# Fitting a nanobody to a Se/S carrier protein-like domain

How can a binder cover exposed hydrophobic side chains while satisfying the polar groups beside them? This site on a putative Se/S carrier protein-like domain-containing protein from Eubacterium poses that problem across helix, strand and loop. All structures and outcomes here come from a structural model and are plausible but untested predictions.

Target: MRDSDYGIIAFENTHSAMTAERVLTGLLDFILMPTPREIAAGCGIAMRLSLEAVPEALAQLDTAGFDSSLRQAYRIITDDGAPRAEALPG

Starting nanobody: QVQLQESGGGLVQAGGSLRLSCAASGTISDLFIMGWYRQAPGKERELVAGILFDGYTLYADSVKSRFTISRDNAKNTVYLQMNSLKPEDTAVYYCAARLFYQSRSYYWGQGTQVTVSS

Numbering is sequential along each chain, without an antibody scheme. Replacements are always in the binder, mostly in its binding loops, the CDRs.

## Mutant 1

Problem: If we swap in F100V, in CDR3, is the binder predicted to hold the target differently?

Solution: Yes, it largely loses its predicted hold. The binder's Phe100 lies against the target's Leu32, Met33 and Pro34, whereas the mutant has no reliable pose. Valine is probably too short to cover this hydrophobic stretch.

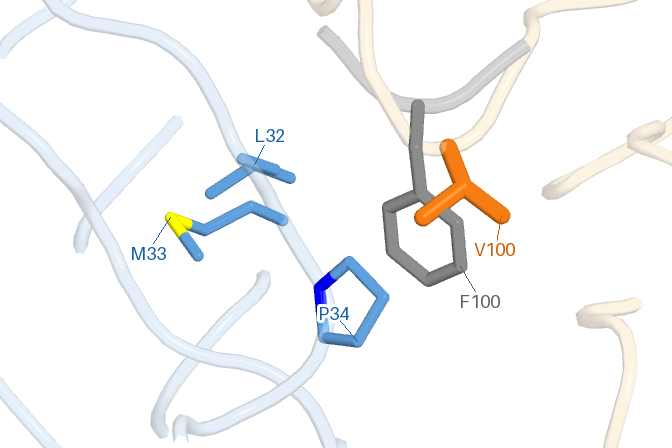
F100V beside Leu32, Met33 and Pro34, with the old side chain gray, the new one orange and target residues blue. Each close-up shows one of several predicted models, with close polar atoms joined by dashes; only those that persist from model to model count as bonds in the text.

## Mutant 2

Problem: Indicate whether I33P/Y56F, in CDR1 and CDR2, raises, lowers or preserves predicted binding.

Solution: It lowers it sharply. The binder's Ile33 grazes the target's Met18, and its Tyr56 rests on the target's Thr14; the mutant finds no convincing placement. Proline may distort the backbone, or the lost hydroxyl may matter, but the two cannot be separated.

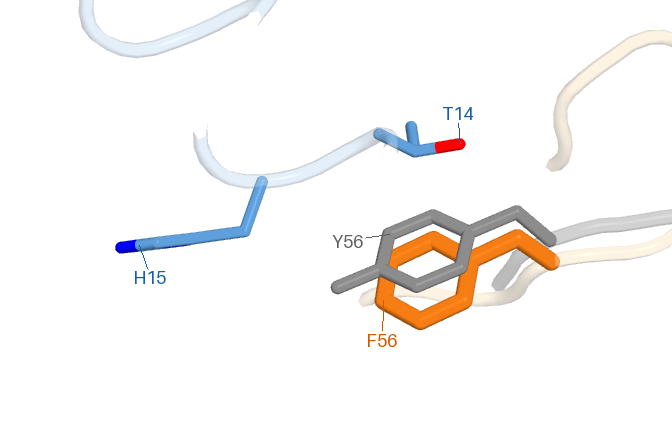
Y56F, laid onto the earlier pose, near target Thr14 and His15.

## Mutant 3

Problem: Tag the predicted binding of D54N, in CDR2, as better, worse or a tie.

Solution: Better. Aspartate only brushes the target's Thr14, while asparagine hydrogen-bonds to it. A neutral amide can both donate and accept hydrogen bonds, and probably costs less to bury than a charge. D54N joins the running best.

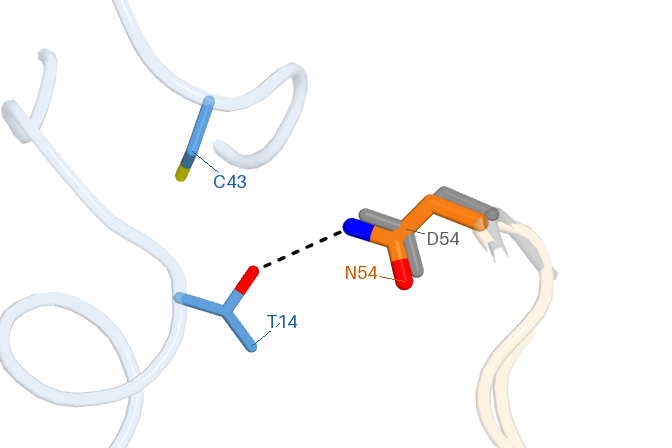
D54N near target Thr14 and Cys43.

## Mutant 4

Problem: Would Y56H, in CDR2, be worth keeping for binding?

Solution: No, predicted binding declines. Both rings sit against the target's Thr14, so the contacts do not explain the loss. The smaller, more polar histidine may cover it less well.

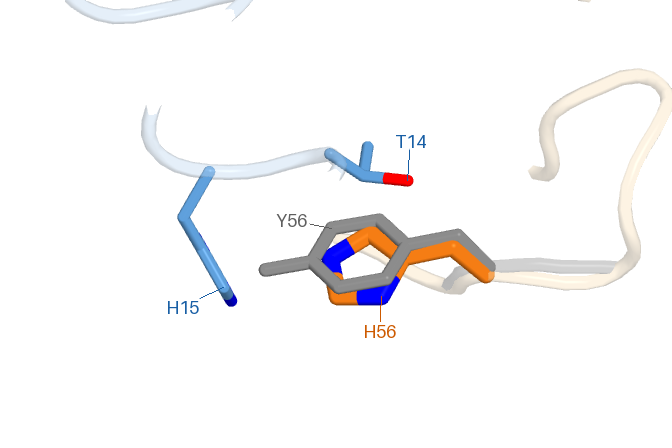
Y56H near target Thr14 and His15.

## Mutant 5

Problem: Relative to the running best, would F53E/R98K, in CDR2 and CDR3, be expected to raise or lower binding?

Solution: Lower it, most likely by a lot. The binder's Phe53 covers the target's Ile45, and its Arg98 forms a salt bridge with the target's Glu21. No dependable pose remains. Glutamate brings charge to a hydrophobic contact and lysine has shorter reach than arginine; either could be responsible.

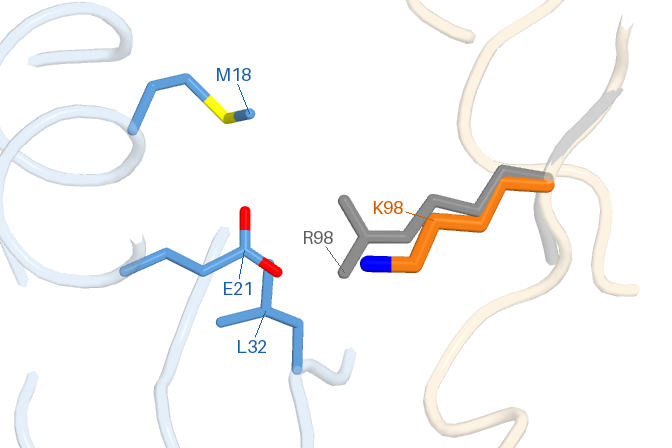
R98K, laid onto the earlier pose, near target Met18, Glu21 and Leu32.

## Mutant 6

Problem: Does F100I improve predicted binding, or is it a liability?

Solution: It is a serious liability. The model cannot settle on a complex once the ring over the target's Leu32, Met33 and Pro34 is gone. Isoleucine is strongly hydrophobic, so shape seems to matter too.

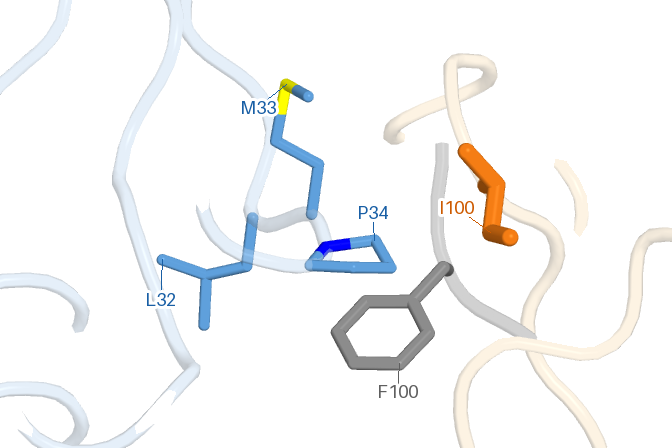
F100I near target Leu32, Met33 and Pro34.

## Mutant 7

Problem: With Y101F in CDR3, does the modelled grip change?

Solution: Yes, it weakens greatly. The binder's Tyr101 contacts the target's Ile31, Met33 and Pro34, and makes a backbone-to-backbone hydrogen bond with its Leu32. Phenylalanine could in principle do all this, yet gives no trustworthy pose. These contacts leave the hydroxyl's apparent importance unexplained.

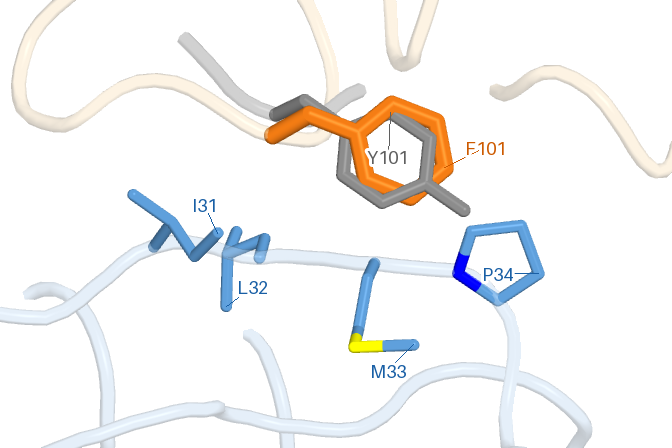
Y101F near target Ile31, Leu32, Met33 and Pro34.

## Mutant 8

Problem: State whether N54L raises, lowers or preserves computed binding.

Solution: It lowers it steeply. Leucine is close to asparagine in size but cannot form its hydrogen bond to the target's Thr14, and the pose becomes uncertain. This spot seems to favor a neutral polar group.

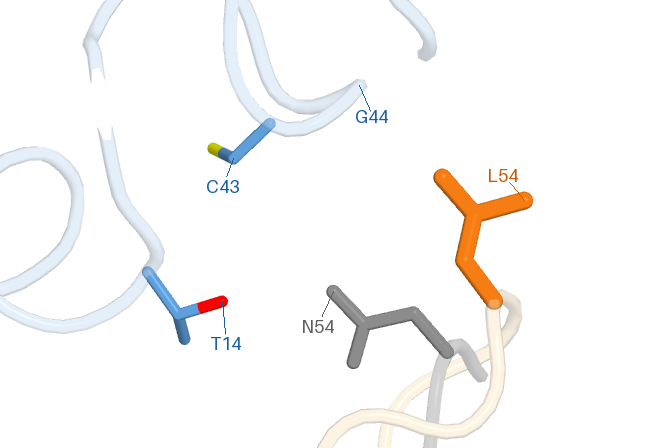
N54L near target Thr14, Cys43 and Gly44.

## Mutant 9

Problem: Is F100K predicted to be better, worse or a tie?

Solution: Far worse. A flexible, charged chain replaces the ring on the target's Leu32, Met33 and Pro34, and no reliable arrangement emerges. This nonpolar surface probably offers little to compensate for burying a charge.

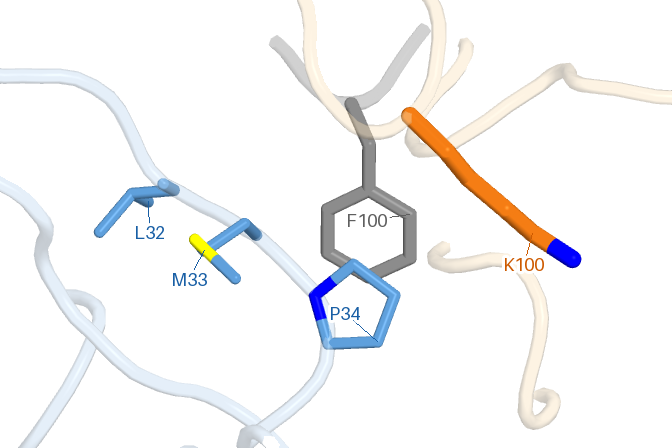
F100K near target Leu32, Met33 and Pro34.

## Mutant 10

Problem: If Q102E/S103P were adopted in CDR3, would it be worth keeping?

Solution: Yes, predicted binding improves. The binder's Glu102 skims the target's Ile31, where glutamine made no lasting contact. Its Pro103 gives up serine's faint touch on the target's Phe30, and its Arg104 leaves the target's Thr25. These shifts hardly explain the gain. Proline may stiffen the loop, but neither replacement is tested alone. Both are carried forward.

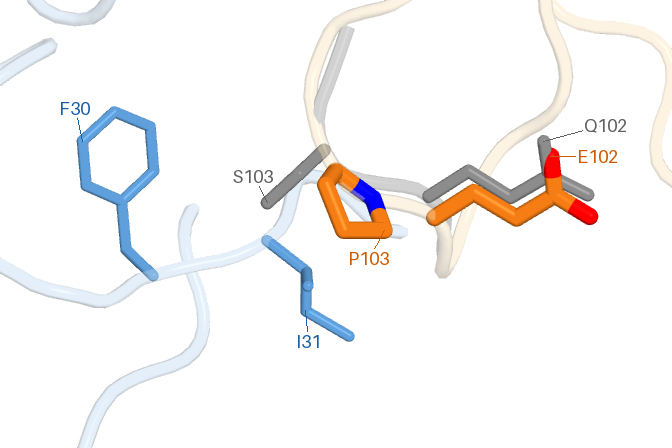
Q102E/S103P near target Phe30 and Ile31.

## Mutant 11

Problem: Relative to the new running best, would F100V be expected to raise or lower binding?

Solution: Lower it, again heavily. With valine in place of the ring on the target's Leu32, Met33 and Pro34, the pose is still unresolved. The altered CDR3 does not appear to compensate.

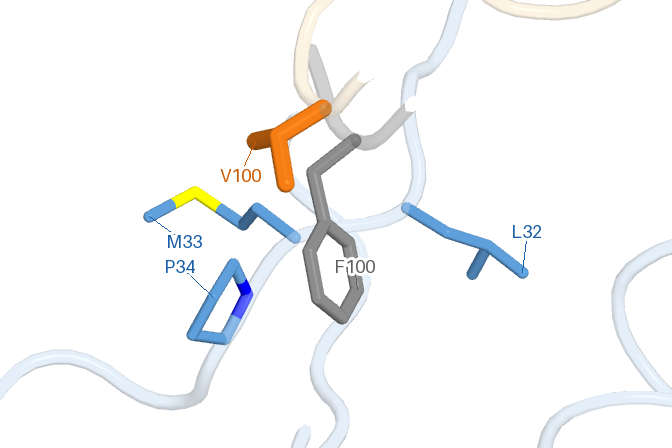
F100V near target Leu32, Met33 and Pro34.

## Mutant 12

Problem: Does L52F, in CDR2, help or hinder predicted binding?

Solution: It helps. Leucine only grazes the target's Thr14, Met18 and Ile45, whereas phenylalanine settles against Thr14 and Met18, probably filling spare room beside the helix. The binder's Asn54 also gains a hydrogen bond to the backbone of the target's Cys43. L52F joins the running best.

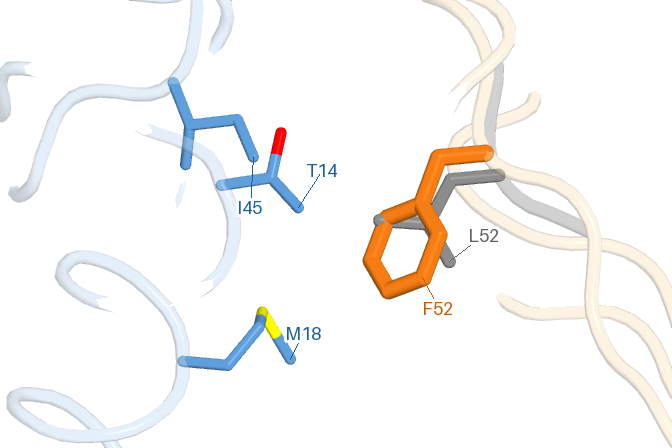
L52F near target Thr14, Met18 and Ile45.

## Mutant 13

Problem: If we swap in F100Y, is the binder expected to hold on any differently?

Solution: Yes, its predicted hold is much weaker. Tyrosine keeps phenylalanine's contacts with the target's Met33 and Pro34 but loses Leu32. The added hydroxyl may shift the ring out of a snug nonpolar seat.

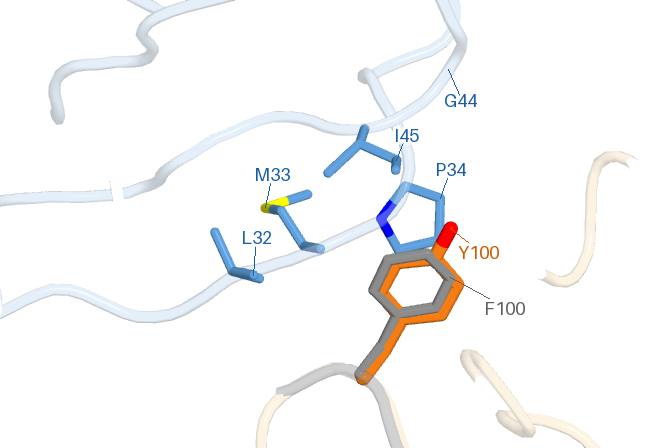
F100Y near target Leu32, Met33, Pro34, Gly44 and Ile45.

## Mutant 14

Problem: Indicate whether F53S raises, lowers or preserves modelled binding.

Solution: It lowers it greatly. The binder's Phe53 covers the target's Gly44 and Ile45, and with serine there is no credible pose. Glycine leaves its backbone exposed, which plausibly suits a flat ring better than a small polar group.

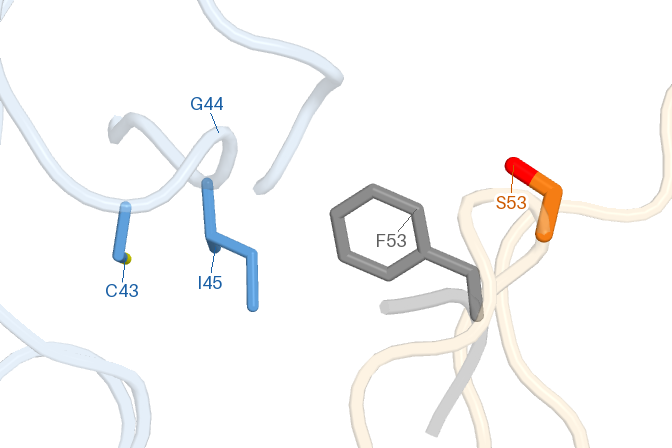
F53S near target Cys43, Gly44 and Ile45.

## Mutant 15

Problem: Tag the prediction for F100L: better, worse or tie.

Solution: Worse, by a wide margin. Leucine in place of the ring on the target's Leu32, Met33 and Pro34 leaves the pose in doubt. Since no aliphatic substitute tried suffices, a broad, flat face seems important.

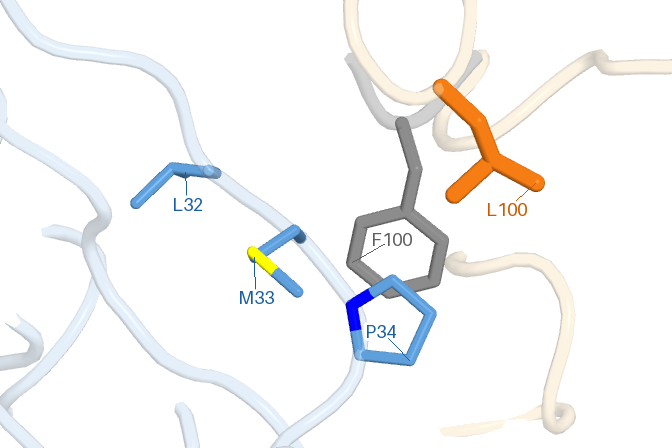
F100L near target Leu32, Met33 and Pro34.

## Mutant 16

Problem: Would F52A be worth adopting?

Solution: No, predicted binding falls sharply. Alanine loses the ring's contacts with the target's Thr14 and Met18, and the binder's Phe32 also leaves Met18. The binder's Leu58 now meets Met18 and its Phe100 meets the target's Ile45, but these apparently cannot replace the missing bulk.

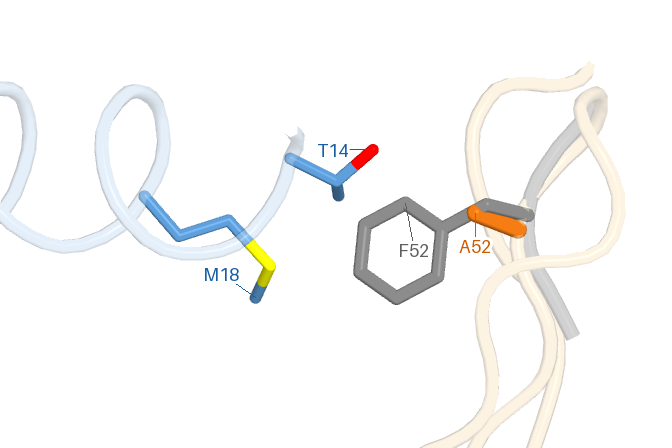
F52A near target Thr14 and Met18.

## Mutant 17

Problem: Against the running best, should we expect F52Y/R98S to raise or lower binding?

Solution: Lower it, most likely severely. The binder adopts a different pose. Its residue 52 leaves the target's Thr14 and Met18 to rest on Pro55 and hydrogen-bond to the Pro89 backbone. Its residue 98 trades the salt bridge with the target's Glu21 for a hydrogen bond to Arg75. Either replacement could have unseated it.

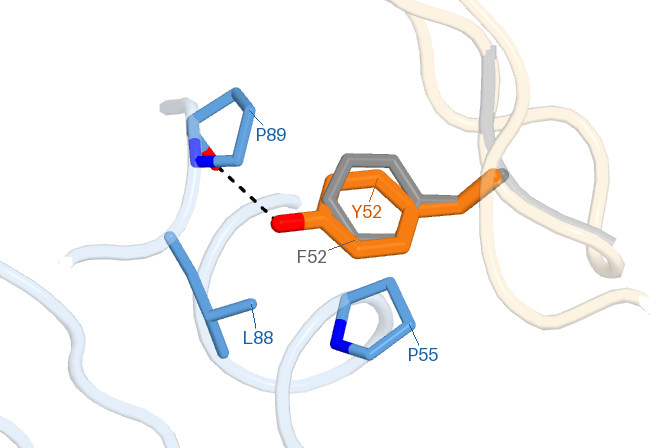
F52Y near target Pro55, Leu88 and Pro89, with the old binder laid onto the new pose.

## Mutant 18

Problem: Does R104P, in CDR3, improve predicted binding, or is it a liability?

Solution: Neither; it is about neutral. The binder's Arg104 lies against the target's Glu21 and forms a salt bridge with it, while proline scarcely reaches it. The bridge may be dispensable because the binder's Arg98 also pairs with Glu21. The running best keeps arginine.

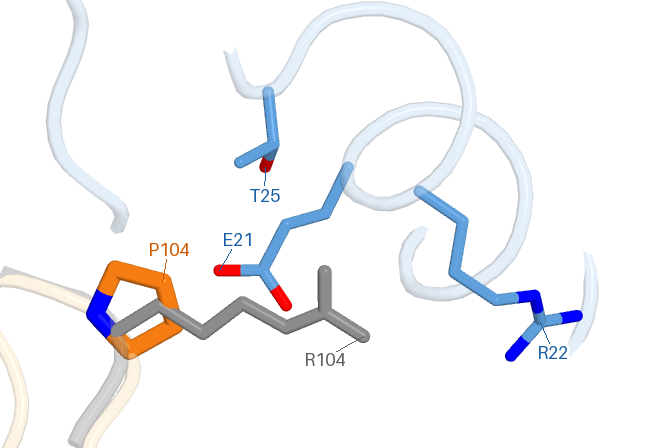
R104P near target Glu21, Arg22 and Thr25.

## What this target wants

The best design is mutant 12, carrying L52F/D54N/Q102E/S103P. It is predicted to bind far better than the start, with a confidently modelled interface.

Final nanobody: QVQLQESGGGLVQAGGSLRLSCAASGTISDLFIMGWYRQAPGKERELVAGIFFNGYTLYADSVKSRFTISRDNAKNTVYLQMNSLKPEDTAVYYCAARLFYEPRSYYWGQGTQVTVSS

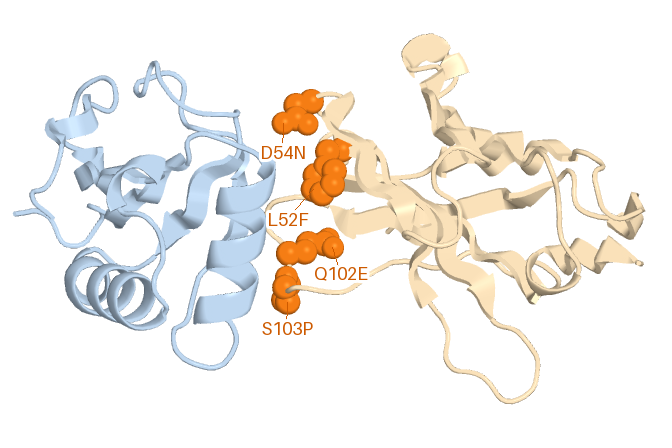
The final complex, with the target pale blue, the binder pale orange and side chains that differ from the start as orange spheres.

The predictions favor an aromatic cover for the target's hydrophobic surface. The binder's Phe100 and Tyr101 lie along the strand from the target's Ile31 to Pro34, and even exchanging phenylalanine and tyrosine is costly at either position. The binder's Phe52 covers the target's Thr14 and Met18, and its Phe53 covers Gly44 and Ile45. Its Phe32, never varied, spans the target's Met18, Leu32 and Ile45.

Around the target's Thr14, the model prefers tyrosine to histidine at binder position 56 and a neutral amide at 54, which also reaches the target's Cys43 backbone. The binder's Arg98 pairs with the target's Glu21 and seems prudent to retain, though it is never replaced alone. Glu102 and Pro103 in the binder are favored as a pair, while position 104 tolerates proline.

The predictions argue against shrinking the rings at binder positions 52, 53 and 100, placing charge on the hydrophobic strand, or giving position 54 a side chain that cannot hydrogen-bond.